Antibody recognition of a phage tail protein

The chosen site on this phage tail protein asks an antibody to complement unlike surfaces at once. A helical patch is rich in lysine, a neighboring sheet displays glutamates and threonines, and a loop offers a tyrosine ring and backbone groups available for hydrogen bonding. Burying such polar groups means stripping away their water, so a binder has to supply suitable partners while also fitting the shape.

The target sequence is: MDIDQIIKTAVEPIVPVCVIDVYGGDATDFCVYTYTETPEDFGDDEPRAIRYTVRLHWCFPWKPGVTASPEVKAKKKQLKHALHAAGLTYPTVSSAGDDQWAELVFEAEYIDGDV

The starting antibody Fv is: VH: QVQLVQSGAEVKKPGSSVKVSCKASGGDLVRYITGWVRQAPGQGLEWVGSVLAINGKTNYARKFQGRVTITADKSSNIAYMELTSLRFEDTAVYYCARDISFASEGYENLADLVLDVWGQGTTVTVSS VL: QSALTQPPSASGSPGQSVTISCTGTYNNIGGDNDVSWYQQHAGKVPKLMIFEDDFRHSGVPDRFSGSKSGNTASLTVSGLQAEDEADYYCSSEDDSLDEYVFGGGTKLTVL

Here is the predicted structure of the unmutated complex.
């Protein structure tokens, strides 16, 4: 399976701008994701699975109270549900933004047992 | 599909201690919060405390603070709850349960739970 | 003595709808903390039904629904069936206690 396609397919219907590693464009509502790969479930000295630990950063303009707004809360839930429906573990979410950018970080795992 | 299997029933005297184990199979406990919930006969559910195995952090209900110790062994995929200075009112079924959300090593909110997988329960009876 | 208040019992006939309330304070439900609902049949372990106020857990029939307004969350069971007879518990984080708290439970009887 292609982890990039899994993440983009889940996220793009909700946040159309979704890129790996870094975003350098002009959008004010975007996602950036990163992941690490860990080979697992060894049999006959070969991995039978790969664990992807995924971080998805959803960035949007900061204003007072924005993260508590109904619109942001709804989209946060949509992202959590979409990632889980795509086969990732249910994500935890933390805040990482500042007074110019709001940022929510979704952390989850994907186990590819088809290696 | 993760399953949680708990240690067997215990009969204890007042003033003694009990340690209940909770082993996960078909999935892991390391990157998930494990909660402990008890239910006295004919009573409701009561949260005892939680542990996140990857970082060893715990949170205990104030009612049990000083008498409960919750731990997890990452290598064996087992969580434990030990309750000391047992009283008659500690007679209950003790459940372990796993939170639905993946948690990284830096995650700290052990009271925000959604318990989707439950152990079968361990009956602890405190009797003289 | 539960941090969240539920009616001790509720009842309905097959095919009807029943709503179970769960009332907290500004430190938990009223502070917009997420509410979960658990079902427990007699002698069985609890089962997660609803979380994040209104999101059904996998495999839960759509006749179970959740909602939240102010300090009060509600679980509605429509199209009531005999198998729905069970105890139902709400839960939430309490910010003041830094604890996970349950309601006292509601015994749902199907007449």
């Amino acid at each position: 399976m292609d982890i990039d396609q899994i993440i983009k397919t889940a996220v793009e219907p909700i946040v159309p701008v979704c890129v790996i590693d870094v975003y350098g464009g002009d959008a004010t509502d975007f996602c950036v994701y990163t992941y690490t790969e860990t080979p697992e479930d060894f049999g006959d000295d070969e991995p039978r699975a790969i664990r992807y630990t995924v971080r998805l950063h959803w960035c949007f303009p900061w204003k007072p109270g924005v993260t508590a707004s109904p619109e942001v809360k709804a989209k946060k839930k949509q992202l959590k549900h979409a990632l889980h429906a795509a086969g990732l573990t249910y994500p935890t979410v933390s805040s990482a933004g500042d007074d110019q950018w709001a940022e929510l970080v979704f952390e989850a795992e994907y186990i590819d047992g088809d290696v | 599909q993760v399953q949680l299997v708990q240690s067997g029933a215990e009969v204890k005297k007042p003033g003694s201690s009990v340690k209940v184990s909770c082993k996960a199979s078909g999935g892991d406990l390391v990157r998930y919060i494990t909660g402990w919930v008890r239910q006295a006969p004919g009573q409701g559910l009561e949260w005892v405390g939680s542990v996140l195995a990857i970082n060893g952090k715990t949170n205990y209900a104030r009612k049990f603070q000083g008498r409960v110790t919750i731990t997890a062994d990452k290598s064996s995929n087992i969580a434990y709850m030990e309750l000391t200075s047992l009283r008659f009112e500690d007679t209950a079924v003790y459940y372990c349960a796993r939170d639905i959300s993946f948690a990284s090593e830096g995650y700290e909110n052990l009271a925000d739970l959604v318990l989707d997988v439950w152990g079968q329960g361990t009956t602890v009876t405190v009797s003289s | 003595q539960s941090a969240l208040t539920q009616p001790p019992s509720a009842s309905g006939s097959p095919g009807q709808s029943v709503t179970i309330s769960c009332t907290g304070t500004y430190n938990n439900i009223g502070g917009d903390n997420d509410v979960s609902w658990y079902q427990q049949h007699a002698g069985k372990v609890p089962k997660l039904m609803i979380f994040e106020d209104d999101f059904r857990h996998s495999g839960v029939p759509d006749r179970f629904s959740g909602s939240k307004s102010g300090n009060t969350a509600s679980l509605t069971v429509s199209g009531l069936q005999a198998e729905d007879e069970a105890d139902y518990y709400c839960s939430s984080e309490d910010d003041s206690l830094d604890e996970y708290v349950f309601g006292g439970g509601t015994k749902l009887t199907v007449l």

Residues are numbered sequentially along each chain, not by an antibody scheme. Those labeled VH or VL belong to the antibody, and all others to the target. At the outset, the third VH loop (CDR-H3) lies against Tyr90, Thr92 and the strand from Glu107 to Glu109, while the VL loops face helical Lys73, Lys77, Lys80 and His81.

Nothing here is measured in a laboratory: the structures are computed, and each effect is judged by how a predictive model rates the interface. Each step mutates the best design so far, called the reference, and is compared with it.

Step 1. VL Asp53Tyr replaces a CDR-L2 carboxylate that forms a salt bridge with Lys77. The variant is predicted to bind worse and is set aside. The tyrosine only grazes Lys77, which pairs with VL Asp54 instead, and VH Phe102 gains contact with Thr53. A bulky neutral ring may suit this basic helix less well than a small acid, though the substitute salt bridge leaves the cause uncertain.

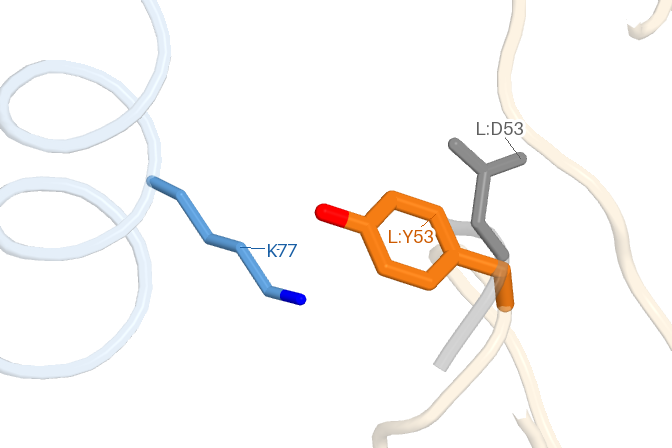
VL Asp53Tyr is shown near Lys77, with the old side chain in gray, the new one in orange and the target in blue. In every panel, a dashed line is a polar contact in that particular model; the description keeps to bonds found in a majority of the models.

Step 2. VH Ser104, in CDR-H3, hydrogen-bonds to Glu107, and the mutation here is Ser104Arg. It comes out far behind in the prediction, so serine stays. The arginine lies against Glu107 and forms a salt bridge with it, but also comes close to Arg55. Repulsion between the positive charges, together with the added bulk, probably outweighs the new ion pair.

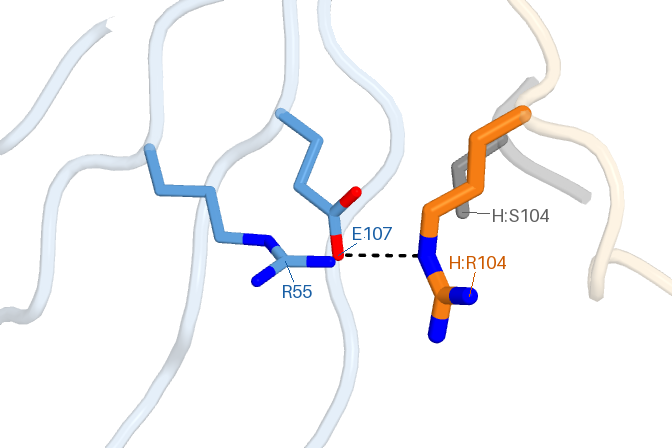
VH Ser104Arg is shown with Arg55 and Glu107.

Step 3. VH Ser104His puts an imidazole in place of the same hydroxyl partner of Glu107. This is predicted to be damaging and is not kept. Histidine touches Glu107 without hydrogen-bonding to it, and VH Arg31 loses its salt bridge to Glu109, although VH Phe102 reaches Thr53. Since both larger residues do worse, the position seems to favor a small hydrogen-bond donor.

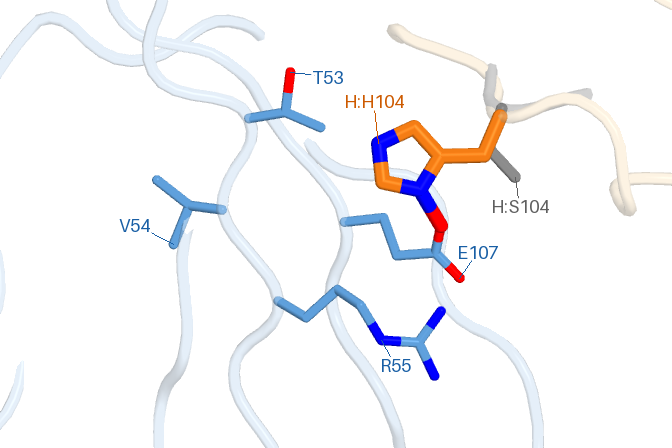
VH Ser104His is shown with Thr53, Val54, Arg55 and Glu107.

Step 4. Three mutations are combined: VH Arg31His, VH Phe102Asn and VL Phe51Trp. VH Arg31, in CDR-H1, pairs with Glu109 but sits near the like charge of Arg51. VH Phe102, in CDR-H3, covers Glu107, Ala108 and Glu109 and makes backbone hydrogen bonds with Tyr90 and Thr92. VL Phe51, a framework residue, rests against Tyr90. The combination is predicted to bind far worse, and the reference stands. The model finds no reliable docked arrangement, so new contacts cannot be described. Losing the ring at VH 102 is a plausible cause, but the mutations cannot be separated.

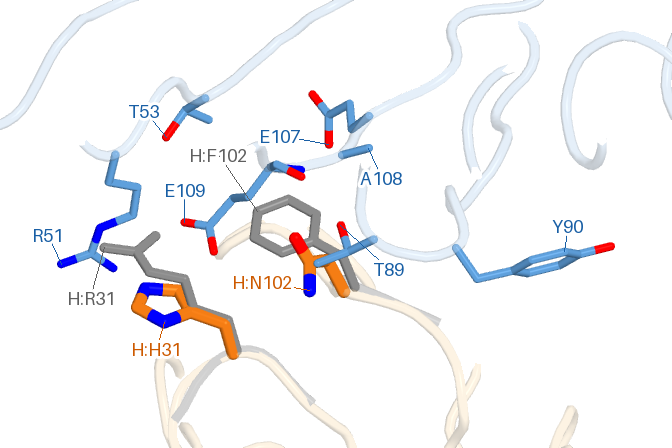
VH Phe102Asn and VH Arg31His are laid onto the reference pose beside Arg51, Thr53, Thr89, Tyr90 and Glu107 to Glu109.

Step 5. VH Phe102Pro alters only the residue that covers Glu107 to Glu109 and bonds to Tyr90 and Thr92. The predicted damage is large, and phenylalanine remains. Proline touches Thr89 and Glu109 but makes none of the former backbone bonds. The hydrogen bonds from VH Ser104 to Glu107 and from VL Glu52 to His81 also vanish, and new contacts, including one from VH Ser101 to the Tyr90 backbone, do not compensate. Proline lacks both an amide hydrogen and a broad aromatic face, and either deficit could unseat the loop.

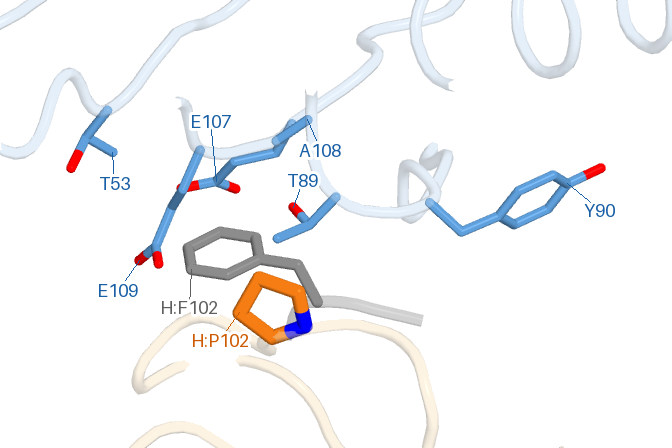
VH Phe102Pro is shown with Thr53, Thr89, Tyr90 and Glu107 to Glu109.

Step 6. VL Asn28Asp adds a negative charge in CDR-L1, at a residue with no stable target contact. The mutation is predicted to be tolerated but brings no gain, so it is not carried forward. The aspartate also stays clear of the target, while elsewhere VH Arg31 settles against Arg51. The charge is presumably too remote from the lysines to matter.

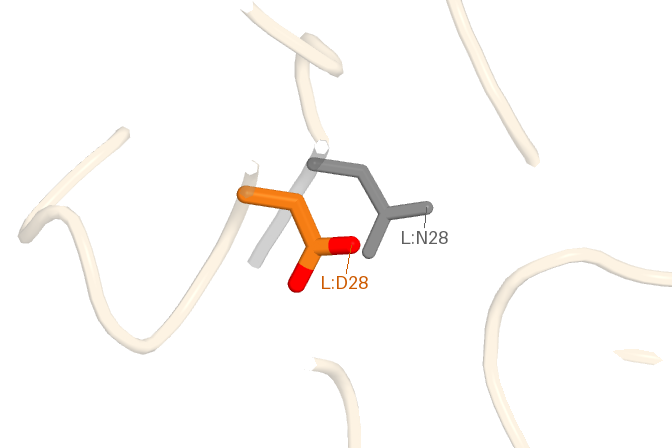
VL Asn28Asp is shown with no target residue close enough to be drawn.

Step 7. VL Phe55Ala removes a CDR-L2 ring that leans on His81. Predicted binding is about the same, and the reference is unchanged. Alanine scarcely reaches His81, VL Asp32 draws closer to Lys73, and Lys77 exchanges VL Asp53 for VL Asp54. Either the ring contributes little or these adjustments offset its loss.

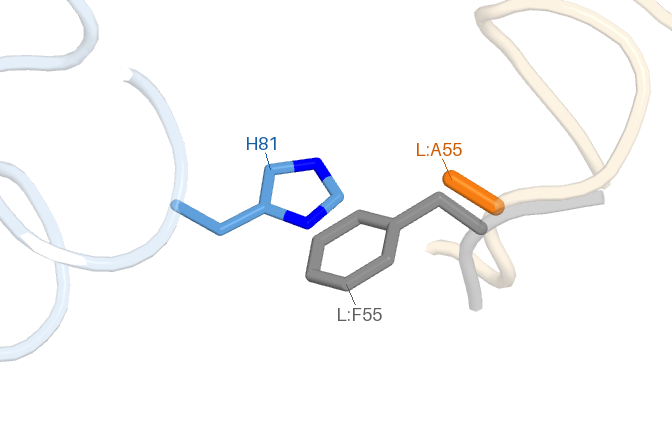
VL Phe55Ala is shown with His81.

Step 8. VH Ser101Thr adds a methyl group to a CDR-H3 residue that lightly brushes Tyr90, Pro91 and Thr92. The variant comes out behind in the prediction and is dropped. Threonine makes firmer contact with Thr92, but VH Ser104 loses its bond to Glu107, and VH Arg31 moves away from Arg51 and Glu109 to pair with Glu107. The branched side chain may shift the loop at the expense of its neighbors.

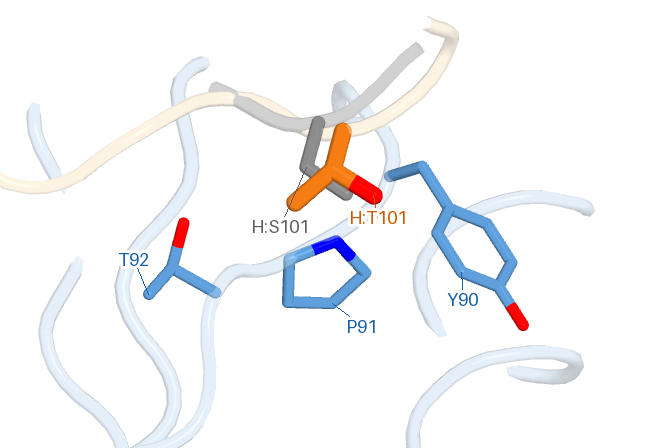
VH Ser101Thr is shown with Tyr90, Pro91 and Thr92.

Step 9. VH Ile100Leu exchanges one isomer for another where CDR-H3 presses against Tyr90. The variant is predicted to bind better and becomes the reference. Leucine keeps that contact, VH Ser101 now also meets Tyr90, and VL Asp32 fits more closely against Lys73. Hydrophobicity hardly changes, so the gain probably reflects shape: without a branch at the beta carbon, the loop may settle more easily around the tyrosine.

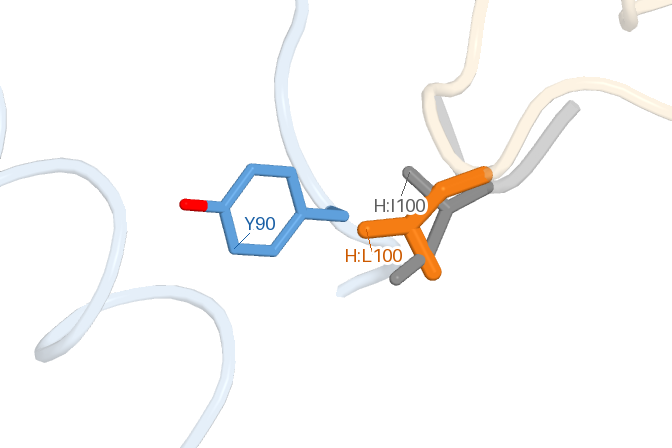
VH Ile100Leu is shown with Tyr90.

Step 10. VH Phe102Trp enlarges the ring that, in this reference, covers Thr53 and Glu107 to Glu109, while its backbone bonds to Tyr90 and Thr92. The mutation is predicted to be advantageous and is carried forward. Tryptophan covers the same residues, extends to Thr89 and hydrogen-bonds to Glu109, and its backbone still engages Tyr90 and Thr92. VH Arg31 gives up its salt bridge to Glu109, and VH Ser101 its contact with Tyr90. Indole likely suits this spot because it offers both a wider face and an NH donor for the carboxylate.

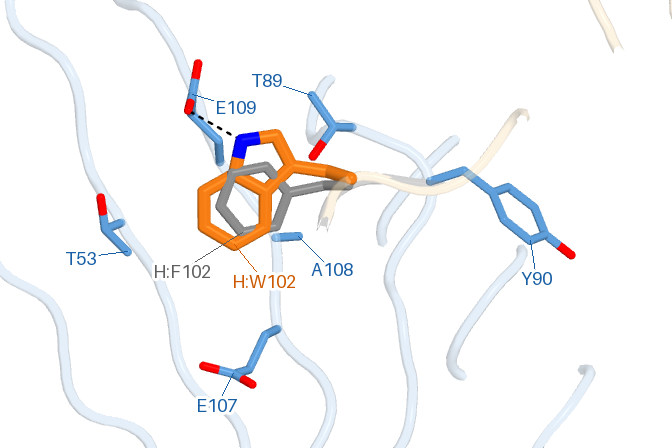
VH Phe102Trp is shown with Thr53, Thr89, Tyr90 and Glu107 to Glu109.

Step 11. VH Arg31Asn in CDR-H1, VH Ile54Val in CDR-H2 and VL Ser96Arg in CDR-L3 are made together. None of the original residues has a lasting target contact in the current reference. The trio comes out ahead in the prediction, and all three enter the reference. The new residues make no lasting contact either, so the contacts do not explain the gain, and no single mutation can be credited.

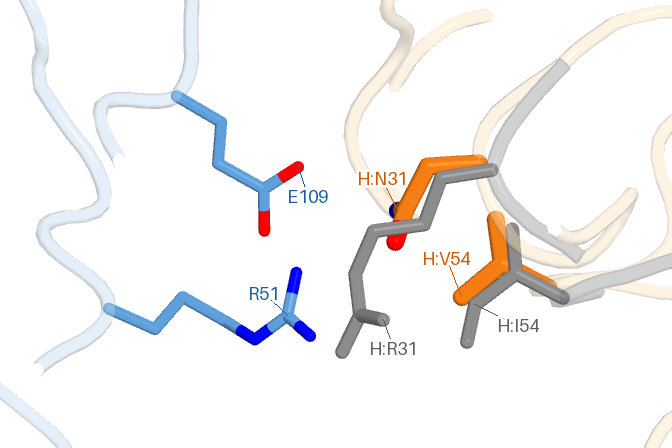
VH Arg31Asn and VH Ile54Val are shown with Arg51 and Glu109.

Step 12. VL Phe51Val shortens the framework side chain that rests against Tyr90. Binding is predicted to be worse, and the phenylalanine is retained. Valine hardly reaches the tyrosine. Nonpolar character alone appears insufficient here, since the side chain must also span the gap.

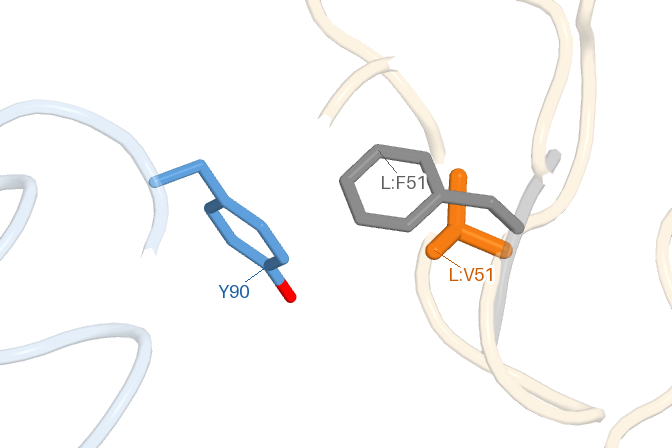
VL Phe51Val is shown with Tyr90.

Step 13. VH Tyr107Gln replaces a CDR-H3 ring lying over Thr92 with a flexible amide. The prediction puts the variant behind, and the reference holds. Glutamine only skims Thr92, which also loses a contact with VH Ser101 and a backbone-to-backbone hydrogen bond with VH Trp102. The ring may both cover the strand and steady the loop against it.

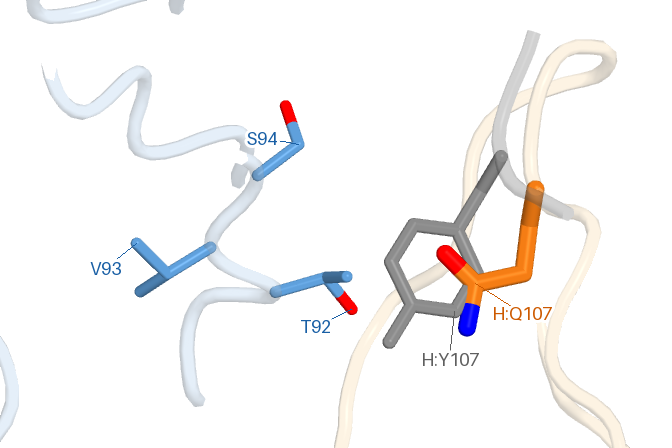
VH Tyr107Gln is shown with Thr92, Val93 and Ser94.

Step 14. VH Tyr107Ser keeps a hydroxyl but removes the ring that covers Thr92. The mutation is predicted to be damaging and is discarded. Serine makes only marginal contact with Thr92, and VH Ser101 again slips away from that residue. Taken with glutamine, this suggests that the tyrosine's broad surface matters more than its polarity.

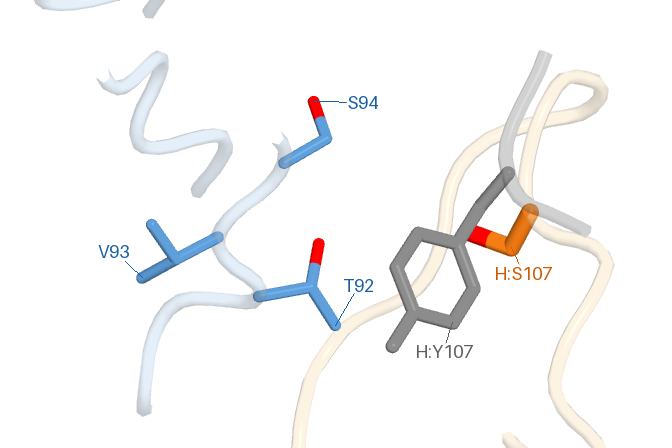
VH Tyr107Ser is shown with Thr92, Val93 and Ser94.

Step 15. VH Leu100Met places an unbranched thioether where leucine meets Tyr90. Predicted binding is essentially unchanged, so leucine stays. Methionine preserves the contact with the tyrosine. Both residues are nonpolar and lack a beta branch, which fits the explanation offered for leucine's advantage over isoleucine.

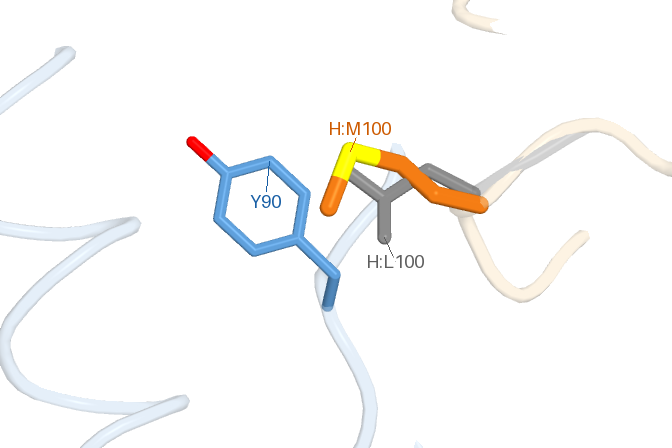
VH Leu100Met is shown with Tyr90.

The best design overall is the reference from step 11, carrying VH Arg31Asn, Ile54Val, Ile100Leu and Phe102Trp together with VL Ser96Arg. It is predicted to bind far better than the starting antibody, and its interface is modelled with confidence.

Its sequence is: VH: QVQLVQSGAEVKKPGSSVKVSCKASGGDLVNYITGWVRQAPGQGLEWVGSVLAVNGKTNYARKFQGRVTITADKSSNIAYMELTSLRFEDTAVYYCARDLSWASEGYENLADLVLDVWGQGTTVTVSS VL: QSALTQPPSASGSPGQSVTISCTGTYNNIGGDNDVSWYQQHAGKVPKLMIFEDDFRHSGVPDRFSGSKSGNTASLTVSGLQAEDEADYYCSSEDDRLDEYVFGGGTKLTVL

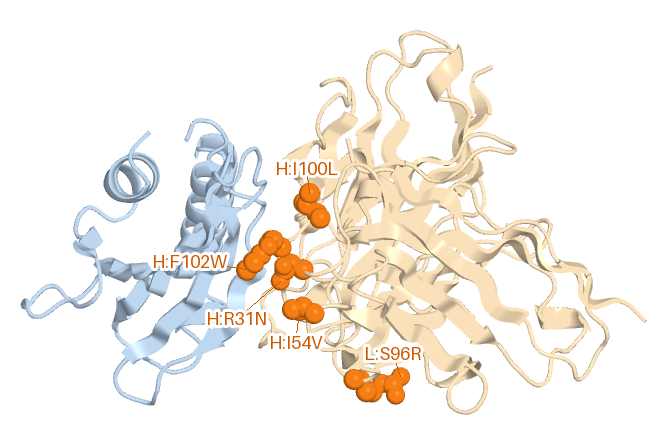
The final complex is shown with the target in pale blue, the antibody in pale orange and the side chains that differ from the start as orange spheres.

For this target, the predictions favor a CDR-H3 that hydrogen-bonds through its backbone to Tyr90 and Thr92 and surrounds them with well-fitted side chains. Tryptophan at VH 102 covers the sheet and bonds to Glu109. Leucine or methionine at VH 100 and phenylalanine at VL 51 flank Tyr90, and tyrosine at VH 107 covers Thr92. Small serines are preferred at VH 101 and VH 104, the latter bonding to Glu107.

On the helical side, the modelled interface relies on acids. VL Asp32 pairs with Lys73, and VL Glu52 pairs with Lys80 and hydrogen-bonds to His81 and Tyr90, although neither acid is tested by mutation. Aspartate is favored over tyrosine at VL 53, even though its bridge to Lys77 is absent from the final model, while the ring at VL 55 appears dispensable. The predictions disfavor proline at VH 102, a beta branch at VH 100 or VH 101, small or flexible replacements for the rings at VH 107 and VL 51, and bulk at VH 104, especially when it brings a positive charge near Arg55.